# Fitting a minibinder to citrate lyase holo-[acyl-carrier protein] synthase

The site on this Tissierellia citrate lyase holo-[acyl-carrier protein] synthase posed a mixed chemical problem. A binder had to cover a hydrophobic helix face and a neighboring loop while accommodating the glutamates and arginines around them. All structures and outcomes here were computed, and none has experimental backing.

Target sequence: MGEEIFYQILQSREDRASFQEEIINKYNNPIISFTLNIPGPKKDSEGYRKIHDLGMELIWNKLRELGYNIEYRSKKDKSTGPEGYFSVDIDPLVLKKVTVKIEEEHELGRLFDIDVFDKNHEQVGRRDLGINPRRCLICEEQAKVCSRAGTHSLEELIHKIDNIYNLYFHNF

Starting 63-residue minibinder: QRTPLERLSQFSDKQKKIIFKGFRAVWEDLGENGNLTFEETEARVGKVSNEEFEKLMLRALLP

In silico complex, binder last:
């Protein structure tokens, strides 16, 4: 594997951070930065874009259902994966609770990575709510622990993701 | 075949800072000392095999 994928990932992280700052500077509110929790170098596909589109609708609908005004919403489909952004006039801890509930309760929620940043561009995490980190896709361990220990192969993780996708969309 | 440090030389200093922060986080999660300066991190990277370097890069950047 050449270093090209690492350059792309580093550039995409810089681009996302810059765009997040741009949105925060324009609207002066907390933001959501929404990506998919997909391991390995293949970050984009028609299926992944479909999952992400659904996640965008879930976030939108939930915030509107709760009565919050969404000041900005956009989506960027990139080879490094789909990116979603929202700016919302809401307490950032409340926003994080909403995002965690989506991640934990929806059938596709384990594939969502819904990050919250306050108006100082500081990340609001599960720790700030006193709740457990994201769990591994395959087992009951923390996702971070399994990923860094290499407990599950890339093939095993992708197979699990494919199963989640097919079950939700009733593909056999 | 290029060493880990030679492979890193193609990244900017800003990019290396991000990469090394990731490496230190991986080491902390494995129960090792991740409280290292940039220079200490670089010295440690100079001692790892290409196989371990690849694992560190994947875990830091493509978790």
């Amino acid at each position: 594997m050449g270093e090209e994928i690492f350059y792309q990932i580093l550039q995409s992280r810089e681009d996302r951070a810059s765009f997040q700052e741009e949105i925060i500077n324009k609207y002066n509110n907390p933001i959501i930065s929404f990506t998919l929790n997909i391991p390995g170098p293949k970050k984009d596909s028609e299926g992944y874009r479909k999952i992400h589109d659904l996640g965008m609708e879930l976030i939108w609908n939930k915030l509107r259902e709760l009565g919050y005004n969404i000041e900005y919403r956009s989506k960027k489909d990139k080879s490094t994966g789909p990116e979603g952004y929202f700016s919302v006039d809401i307490d950032p801890l409340v926003l994080k609770k909403v995002t965690v509930k989506i991640e934990e309760e929806h059938e596709l929620g384990r594939l969502f990575d819904i990050d919250v940043f306050d108006k100082n561009h500081e990340q609001v995490g599960r720790r700030d709510l006193g709740i457990n980190p994201r769990r591994c896709l395959i087992c009951e361990e923390q996702a971070k622990v399994c990923s860094r220990a290499g407990t599950h192969s890339l093939e095993e993780l992708i197979h699990k993701i494919d199963n989640i996708y097919n079950l939700y969309f009733h593909n056999f | 075949q290029r060493t880990p440090l030679e492979r890193l030389s193609q990244f900017s200093d800003k990019q290396k800072k991000i990469i090394f922060k990731g490496f230190r986080a991986v080491w902390e999660d494995l129960g090792e000392n991740g409280n290292l300066t940039f220079e200490e991190t670089e010295a440690r990277v100079g001692k790892v095999s290409n196989e371990e370097f690849e694992k560190l890069m994947l875990r830091a950047l493509l978790p």

The target's Phe6, Tyr7, Ile9 and Leu10 formed the hydrophobic face, and its Glu3, Glu14 and Arg148 made salt bridges with the starting binder. Every mutation below was made in the binder, by a script acting on the working design, meaning the best design so far.

## 1. Leu62His

Binder Leu62, in the C-terminal loop, rested against target Phe6 and Ile9. Leu62His, placed in the starting design, shifted predicted binding unfavorably and was dropped. The variant could not be placed reliably, but a polar ring probably suited this greasy patch poorly.

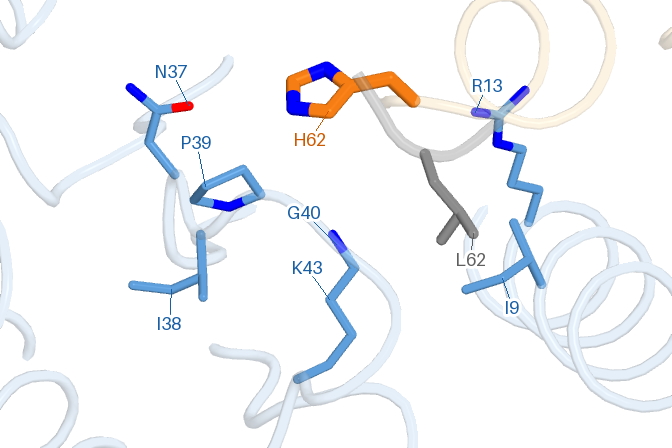
Leu62His laid onto the earlier pose, with the old side chain gray, the new one orange, and target residues including Ile9 and Gly40 blue. Dashes in these pictures mark polar contacts in a single prediction; the discussion ignores those that don't recur across predictions.

## 2. Arg59Lys and Leu62Ile

Binder Arg59, in helix 4, lay against target Arg148 and hydrogen-bonded to its backbone, while binder Leu62 met target Phe6 and Ile9. With Arg59Lys and Leu62Ile, the complex was predicted to form about as readily, and neither was kept. The lysine only grazed target Arg148, whereas the isoleucine added target Ile5, Gly40 and Pro41. Gain and loss may have cancelled.

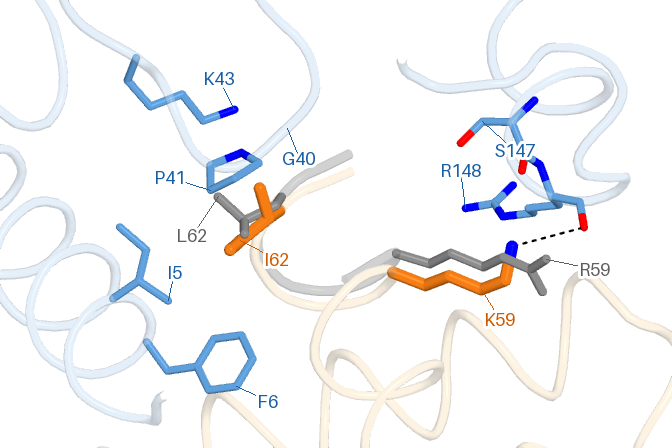
Leu62Ile and Arg59Lys near target Phe6, Pro41 and Arg148.

## 3. Gln10Phe and Ile18Lys

Binder loop residue Gln10 touched target Glu3 and Tyr7, with a backbone hydrogen bond to the latter, and Ile18 in binder helix 2 covered target Leu10. Computationally, the double mutant bound comparably to the working design, which stayed. The phenylalanine kept both neighbors without the hydrogen bond, and the lysine exchanged hydrophobic contact for a salt bridge to target Glu14, apparently an even trade overall.

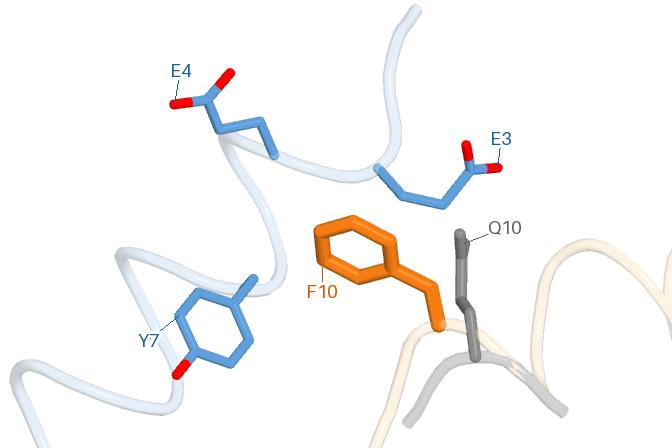
Gln10Phe beside target Glu3, Glu4 and Tyr7.

## 4. Pro63Arg

The binder's terminal Pro63 brushed target Arg13, Ile38, Pro39, Lys43 and Ser147. Pro63Arg weakened predicted binding and was discarded. No dependable pose emerged, though added positive charge near target Arg13 and Lys43 was a plausible liability.

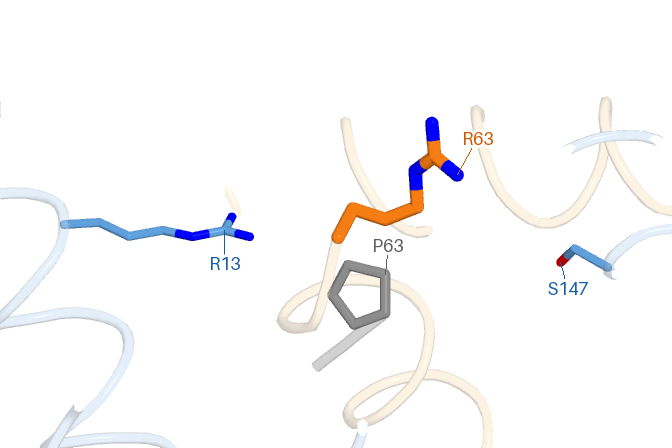
Pro63Arg with target Arg13 and Ser147.

## 5. Ala25Met and Arg59Met

Binder Ala25, in helix 2, skimmed target Arg148, the hydrogen-bond partner of binder Arg59. With methionine at both positions, the binder was predicted to be on par with the working design and was not adopted. Neither methionine held a lasting target contact, suggesting that the hydrogen bond was dispensable.

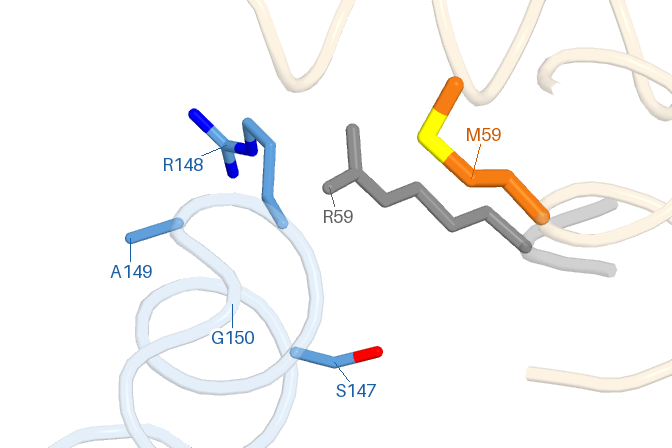
Arg59Met beside target Ser147 through Gly150.

## 6. Glu28Lys and Val48Ile

Neither Glu28, in binder helix 2, nor Val48, in a binder loop, consistently touched the target. According to the prediction, the variant carrying Glu28Lys and Val48Ile bound better, and it became the working design. The new residues also stayed off the interface, but binder Leu62 gained contact with target Ile5 and Pro41 and a backbone-to-backbone hydrogen bond with Gly40. The effect was presumably indirect and could not be assigned to either mutation.

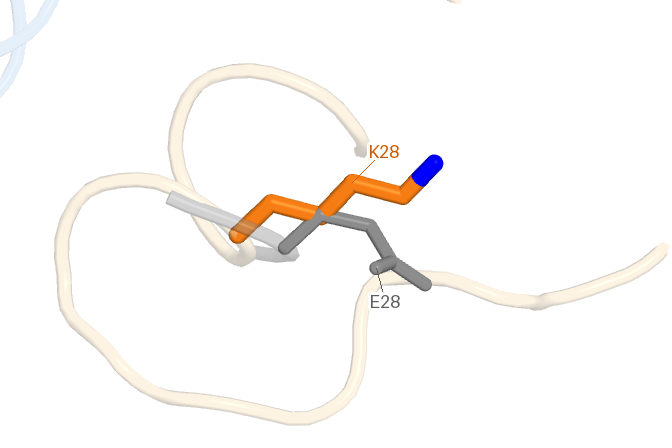
Glu28Lys, with no target residue close enough to draw.

## 7. Phe11Leu and Asp29Met

Binder loop residue Phe11 nestled among target Glu3, Phe6, Tyr7 and Leu10. Asp29, in binder helix 2, touched target Val145 and formed a salt bridge with Arg148. Together, Phe11Leu and Asp29Met shifted modelled binding unfavorably and were rejected. The leucine reached only target Tyr7 and Leu10, and the methionine lay against target Arg148 and Ala149 without pairing charges. Binder Arg7 also lost its salt bridge to target Glu3. Thinner coverage of the target helix may have been the cost.

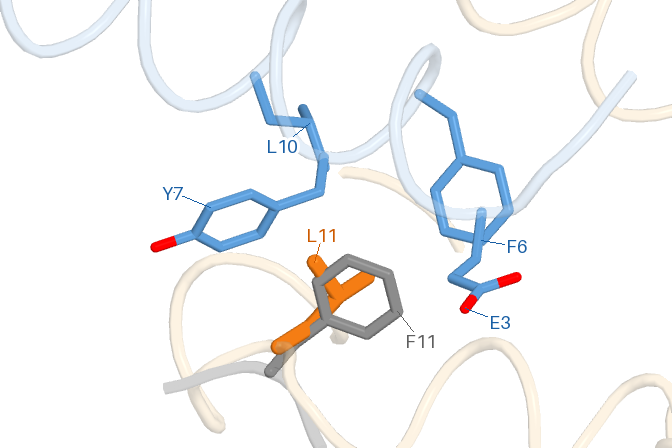
Phe11Leu among target Glu3, Phe6, Tyr7 and Leu10.

## 8. Ile19Leu and Ala25Gln

In binder helix 2, Ile19 contacted target Leu10 and Ala25 now sat against target Arg148. After Ile19Leu and Ala25Gln, the complex was expected to form less readily, so the working design stood. Both positions kept their partners, but binder Leu62 lost its contact with target Phe6 and its hydrogen bond to Gly40, hinting at a disturbance transmitted across the interface.

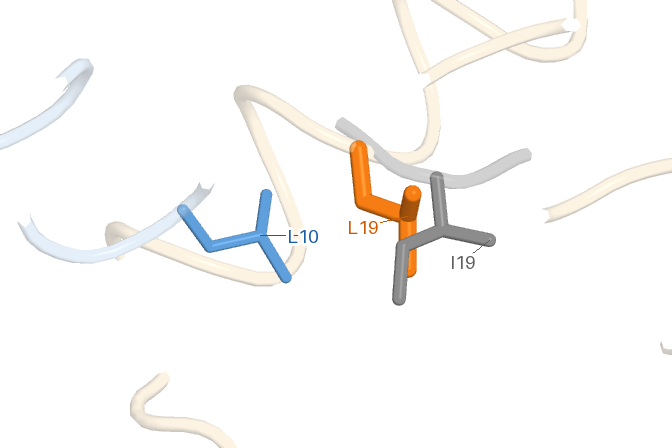
Ile19Leu next to target Leu10.

## 9. Val26Gln and Leu62Met

Val26, in binder helix 2, touched target Arg148, while binder Leu62 lay between the target's hydrophobic helix and its Gly40 loop. The binder carrying Val26Gln and Leu62Met was computed to bind comparably and was set aside. Both positions retained their contacts and the methionine added target Lys43, although binder Arg2 lost its salt bridge to target Glu3. A flexible hydrophobic side chain seemed acceptable at position 62.

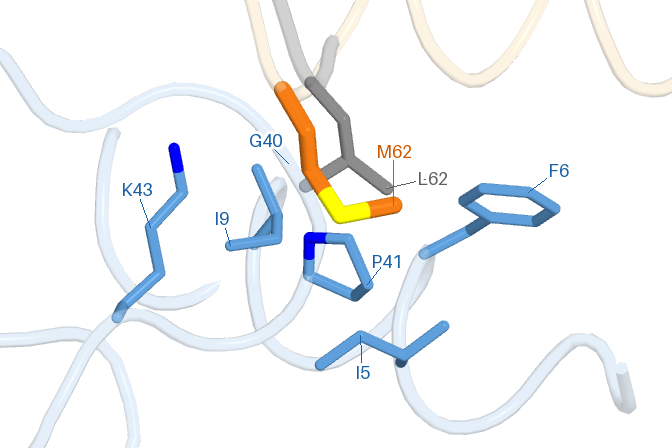
Leu62Met among target Phe6, Ile9, Pro41 and Lys43.

## 10. Gln15Asn and Asp29Gly

Gln15, in binder helix 2, leaned on target Leu10, and binder Asp29 still paired with target Arg148. Gln15Asn with Asp29Gly strengthened predicted binding, and both entered the working design. The asparagine kept its neighbor, while the glycine only grazed target Arg148 and Ala149. The salt bridge was apparently unnecessary, but the contacts did not explain the gain.

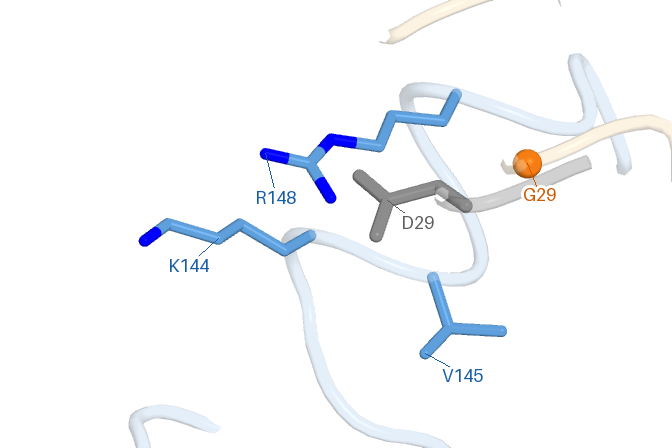
Asp29Gly near target Lys144, Val145 and Arg148.

## 11. Leu5Phe and Leu62Ile

Leu5, in binder helix 1, had no stable target contact, whereas binder Leu62 touched target Ile5, Phe6, Ile9, Gly40 and Pro41. Leu5Phe with Leu62Ile was predicted to make a far poorer binder and was dropped. The phenylalanine stayed off the target, and the isoleucine lost target Ile9 and the Gly40 hydrogen bond. Because Leu62Ile had been tolerated in round 2, the bulky phenylalanine or the changed background may have mattered.

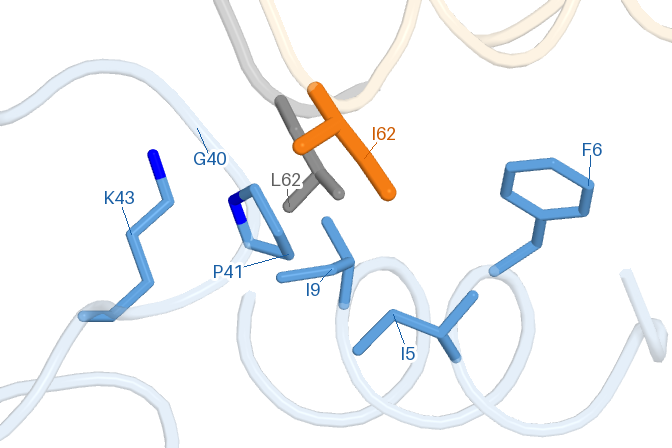
Leu62Ile among target Phe6, Ile9, Gly40 and Pro41.

## 12. Asn15Gln

Binder Asn15 contacted target Leu10, and Asn15Gln restored the original residue. According to the prediction, this variant bound about as well as the working design, which kept asparagine. The glutamine made the same contact, pointing to Asp29Gly as the source of the gain in round 10.

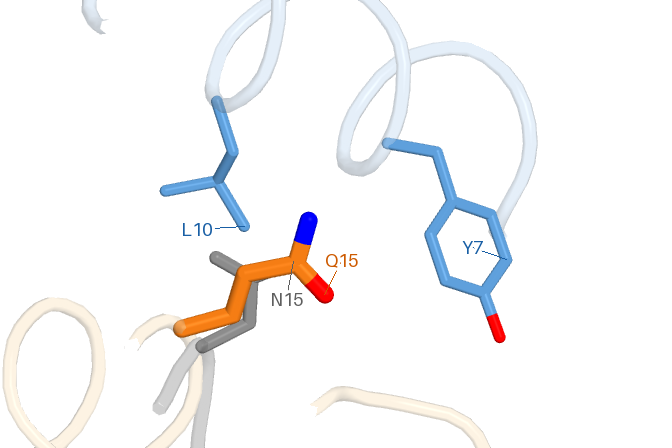
Asn15Gln beside target Tyr7 and Leu10.

## 13. Arg59Ser

By now, binder Arg59 only skirted target Ser147 through Gly150. Arg59Ser produced a large favorable shift in predicted binding and joined the working design. The serine had no persistent target contact, but the binder changed pose. Its Asn15 hydrogen-bonded to target Tyr7 and its Ile18 settled against that residue, while its Phe11 left target Phe6 and Leu10. Lysine and methionine, both long, had brought no gain here in earlier paired mutations, so a short side chain may have made room for the move.

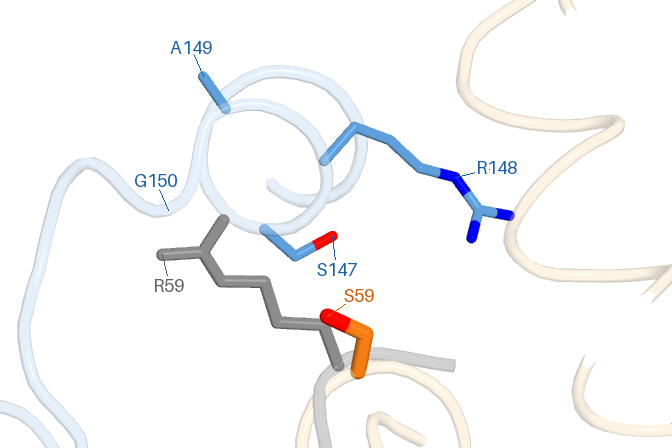
Arg59Ser beside target Ser147 through Gly150.

## 14. Arg7His

Arg7, in binder helix 1, lay against target Glu3 in a salt bridge. With Arg7His, the complex was predicted to form less readily, and arginine stayed. The histidine still touched and hydrogen-bonded to the glutamate, but a shorter, mostly neutral side chain probably could not replace the charge pair. Binder Glu54 also lost its hydrogen bond to the backbone of target Met1.

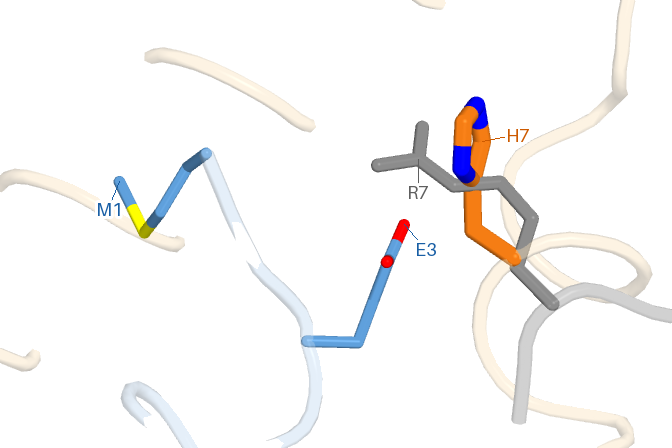
Arg7His with target Met1 and Glu3.

## 15. Asn15Gln and Asn33Asp

Binder Asn15 now touched and hydrogen-bonded to target Tyr7, while binder loop residue Asn33 had no regular target partner. Computationally, the binder carrying Asn15Gln and Asn33Asp bound far less favorably and was rejected. The pose shifted, the glutamine returned to target Leu10, and the aspartate stayed off the interface. Side-chain length at position 15, unimportant in round 12, may have mattered in the newer pose, though Asn33Asp could also have contributed.

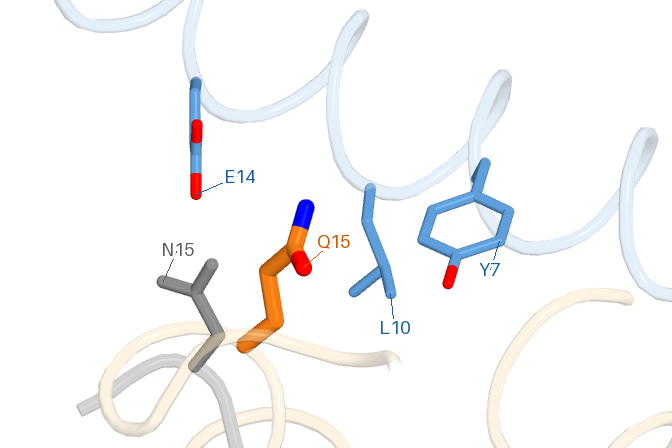
Asn15Gln near target Tyr7, Leu10 and Glu14, with the old binder laid onto the new pose.

## 16. Ile18Met and Lys21Gly

In binder helix 2, Ile18 covered target Tyr7, Leu10 and Glu14, and binder Lys21 formed a salt bridge with that glutamate. Ile18Met with Lys21Gly greatly weakened predicted binding and was not kept. The pose moved, leaving the methionine just brushing target Arg13, the glycine without a partner, and binder Asn15 parted from target Tyr7. Lost packing, lost charge pairing and a helix loosened by glycine were all plausible causes.

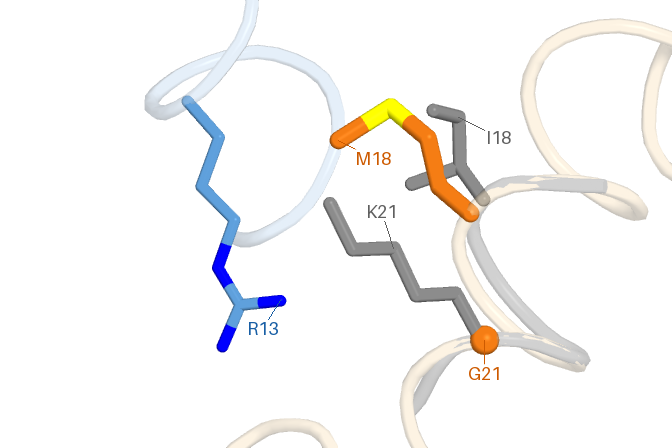
Ile18Met and Lys21Gly with target Arg13, the old binder laid onto the new pose.

## What the predictions favored

The best design came from round 13 and carried Gln15Asn, Glu28Lys, Asp29Gly, Val48Ile and Arg59Ser. It was predicted to bind far better than the start, with a confidently modelled interface.

Final sequence: QRTPLERLSQFSDKNKKIIFKGFRAVWKGLGENGNLTFEETEARVGKISNEEFEKLMLSALLP

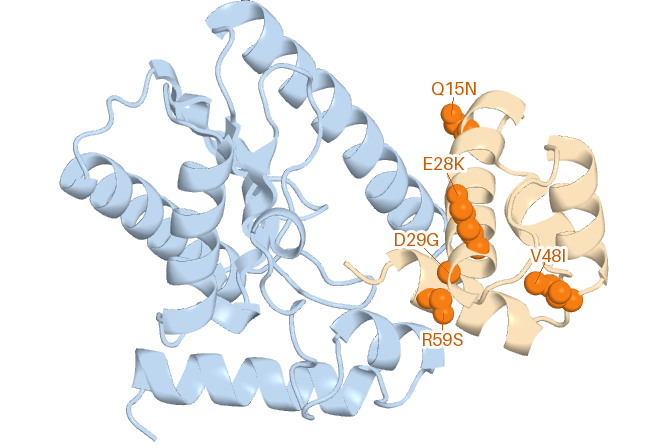
The final complex, with the target pale blue, the binder pale orange, and side chains that differ from the start as orange spheres.

The predictions favored hydrophobic cover over target Phe6, Tyr7 and Leu10, supplied by binder Phe11, Ile18, Ile19, Phe23, Met57 and Leu61. Around that core, they favored positive side chains at binder positions 7 and 21, facing target Glu3 and Glu14, and a short amide at binder position 15 for target Tyr7. Of those polar residues, only binder Arg7 was supported by a single mutation.

At the binder's C-terminal end, the backbone of residues 60 to 62 hydrogen-bonded to target Arg13, and histidine at 62 or arginine at 63 had fared poorly in the starting design. Small residues were preferred at binder positions 29 and 59, even though the originals had made polar bonds with target Arg148. Paired mutations that disturbed binder Phe11, or Asn15, Ile18 and Lys21 in the final pose, were disfavored, as were Ile19Leu with Ala25Gln and Leu5Phe with Leu62Ile.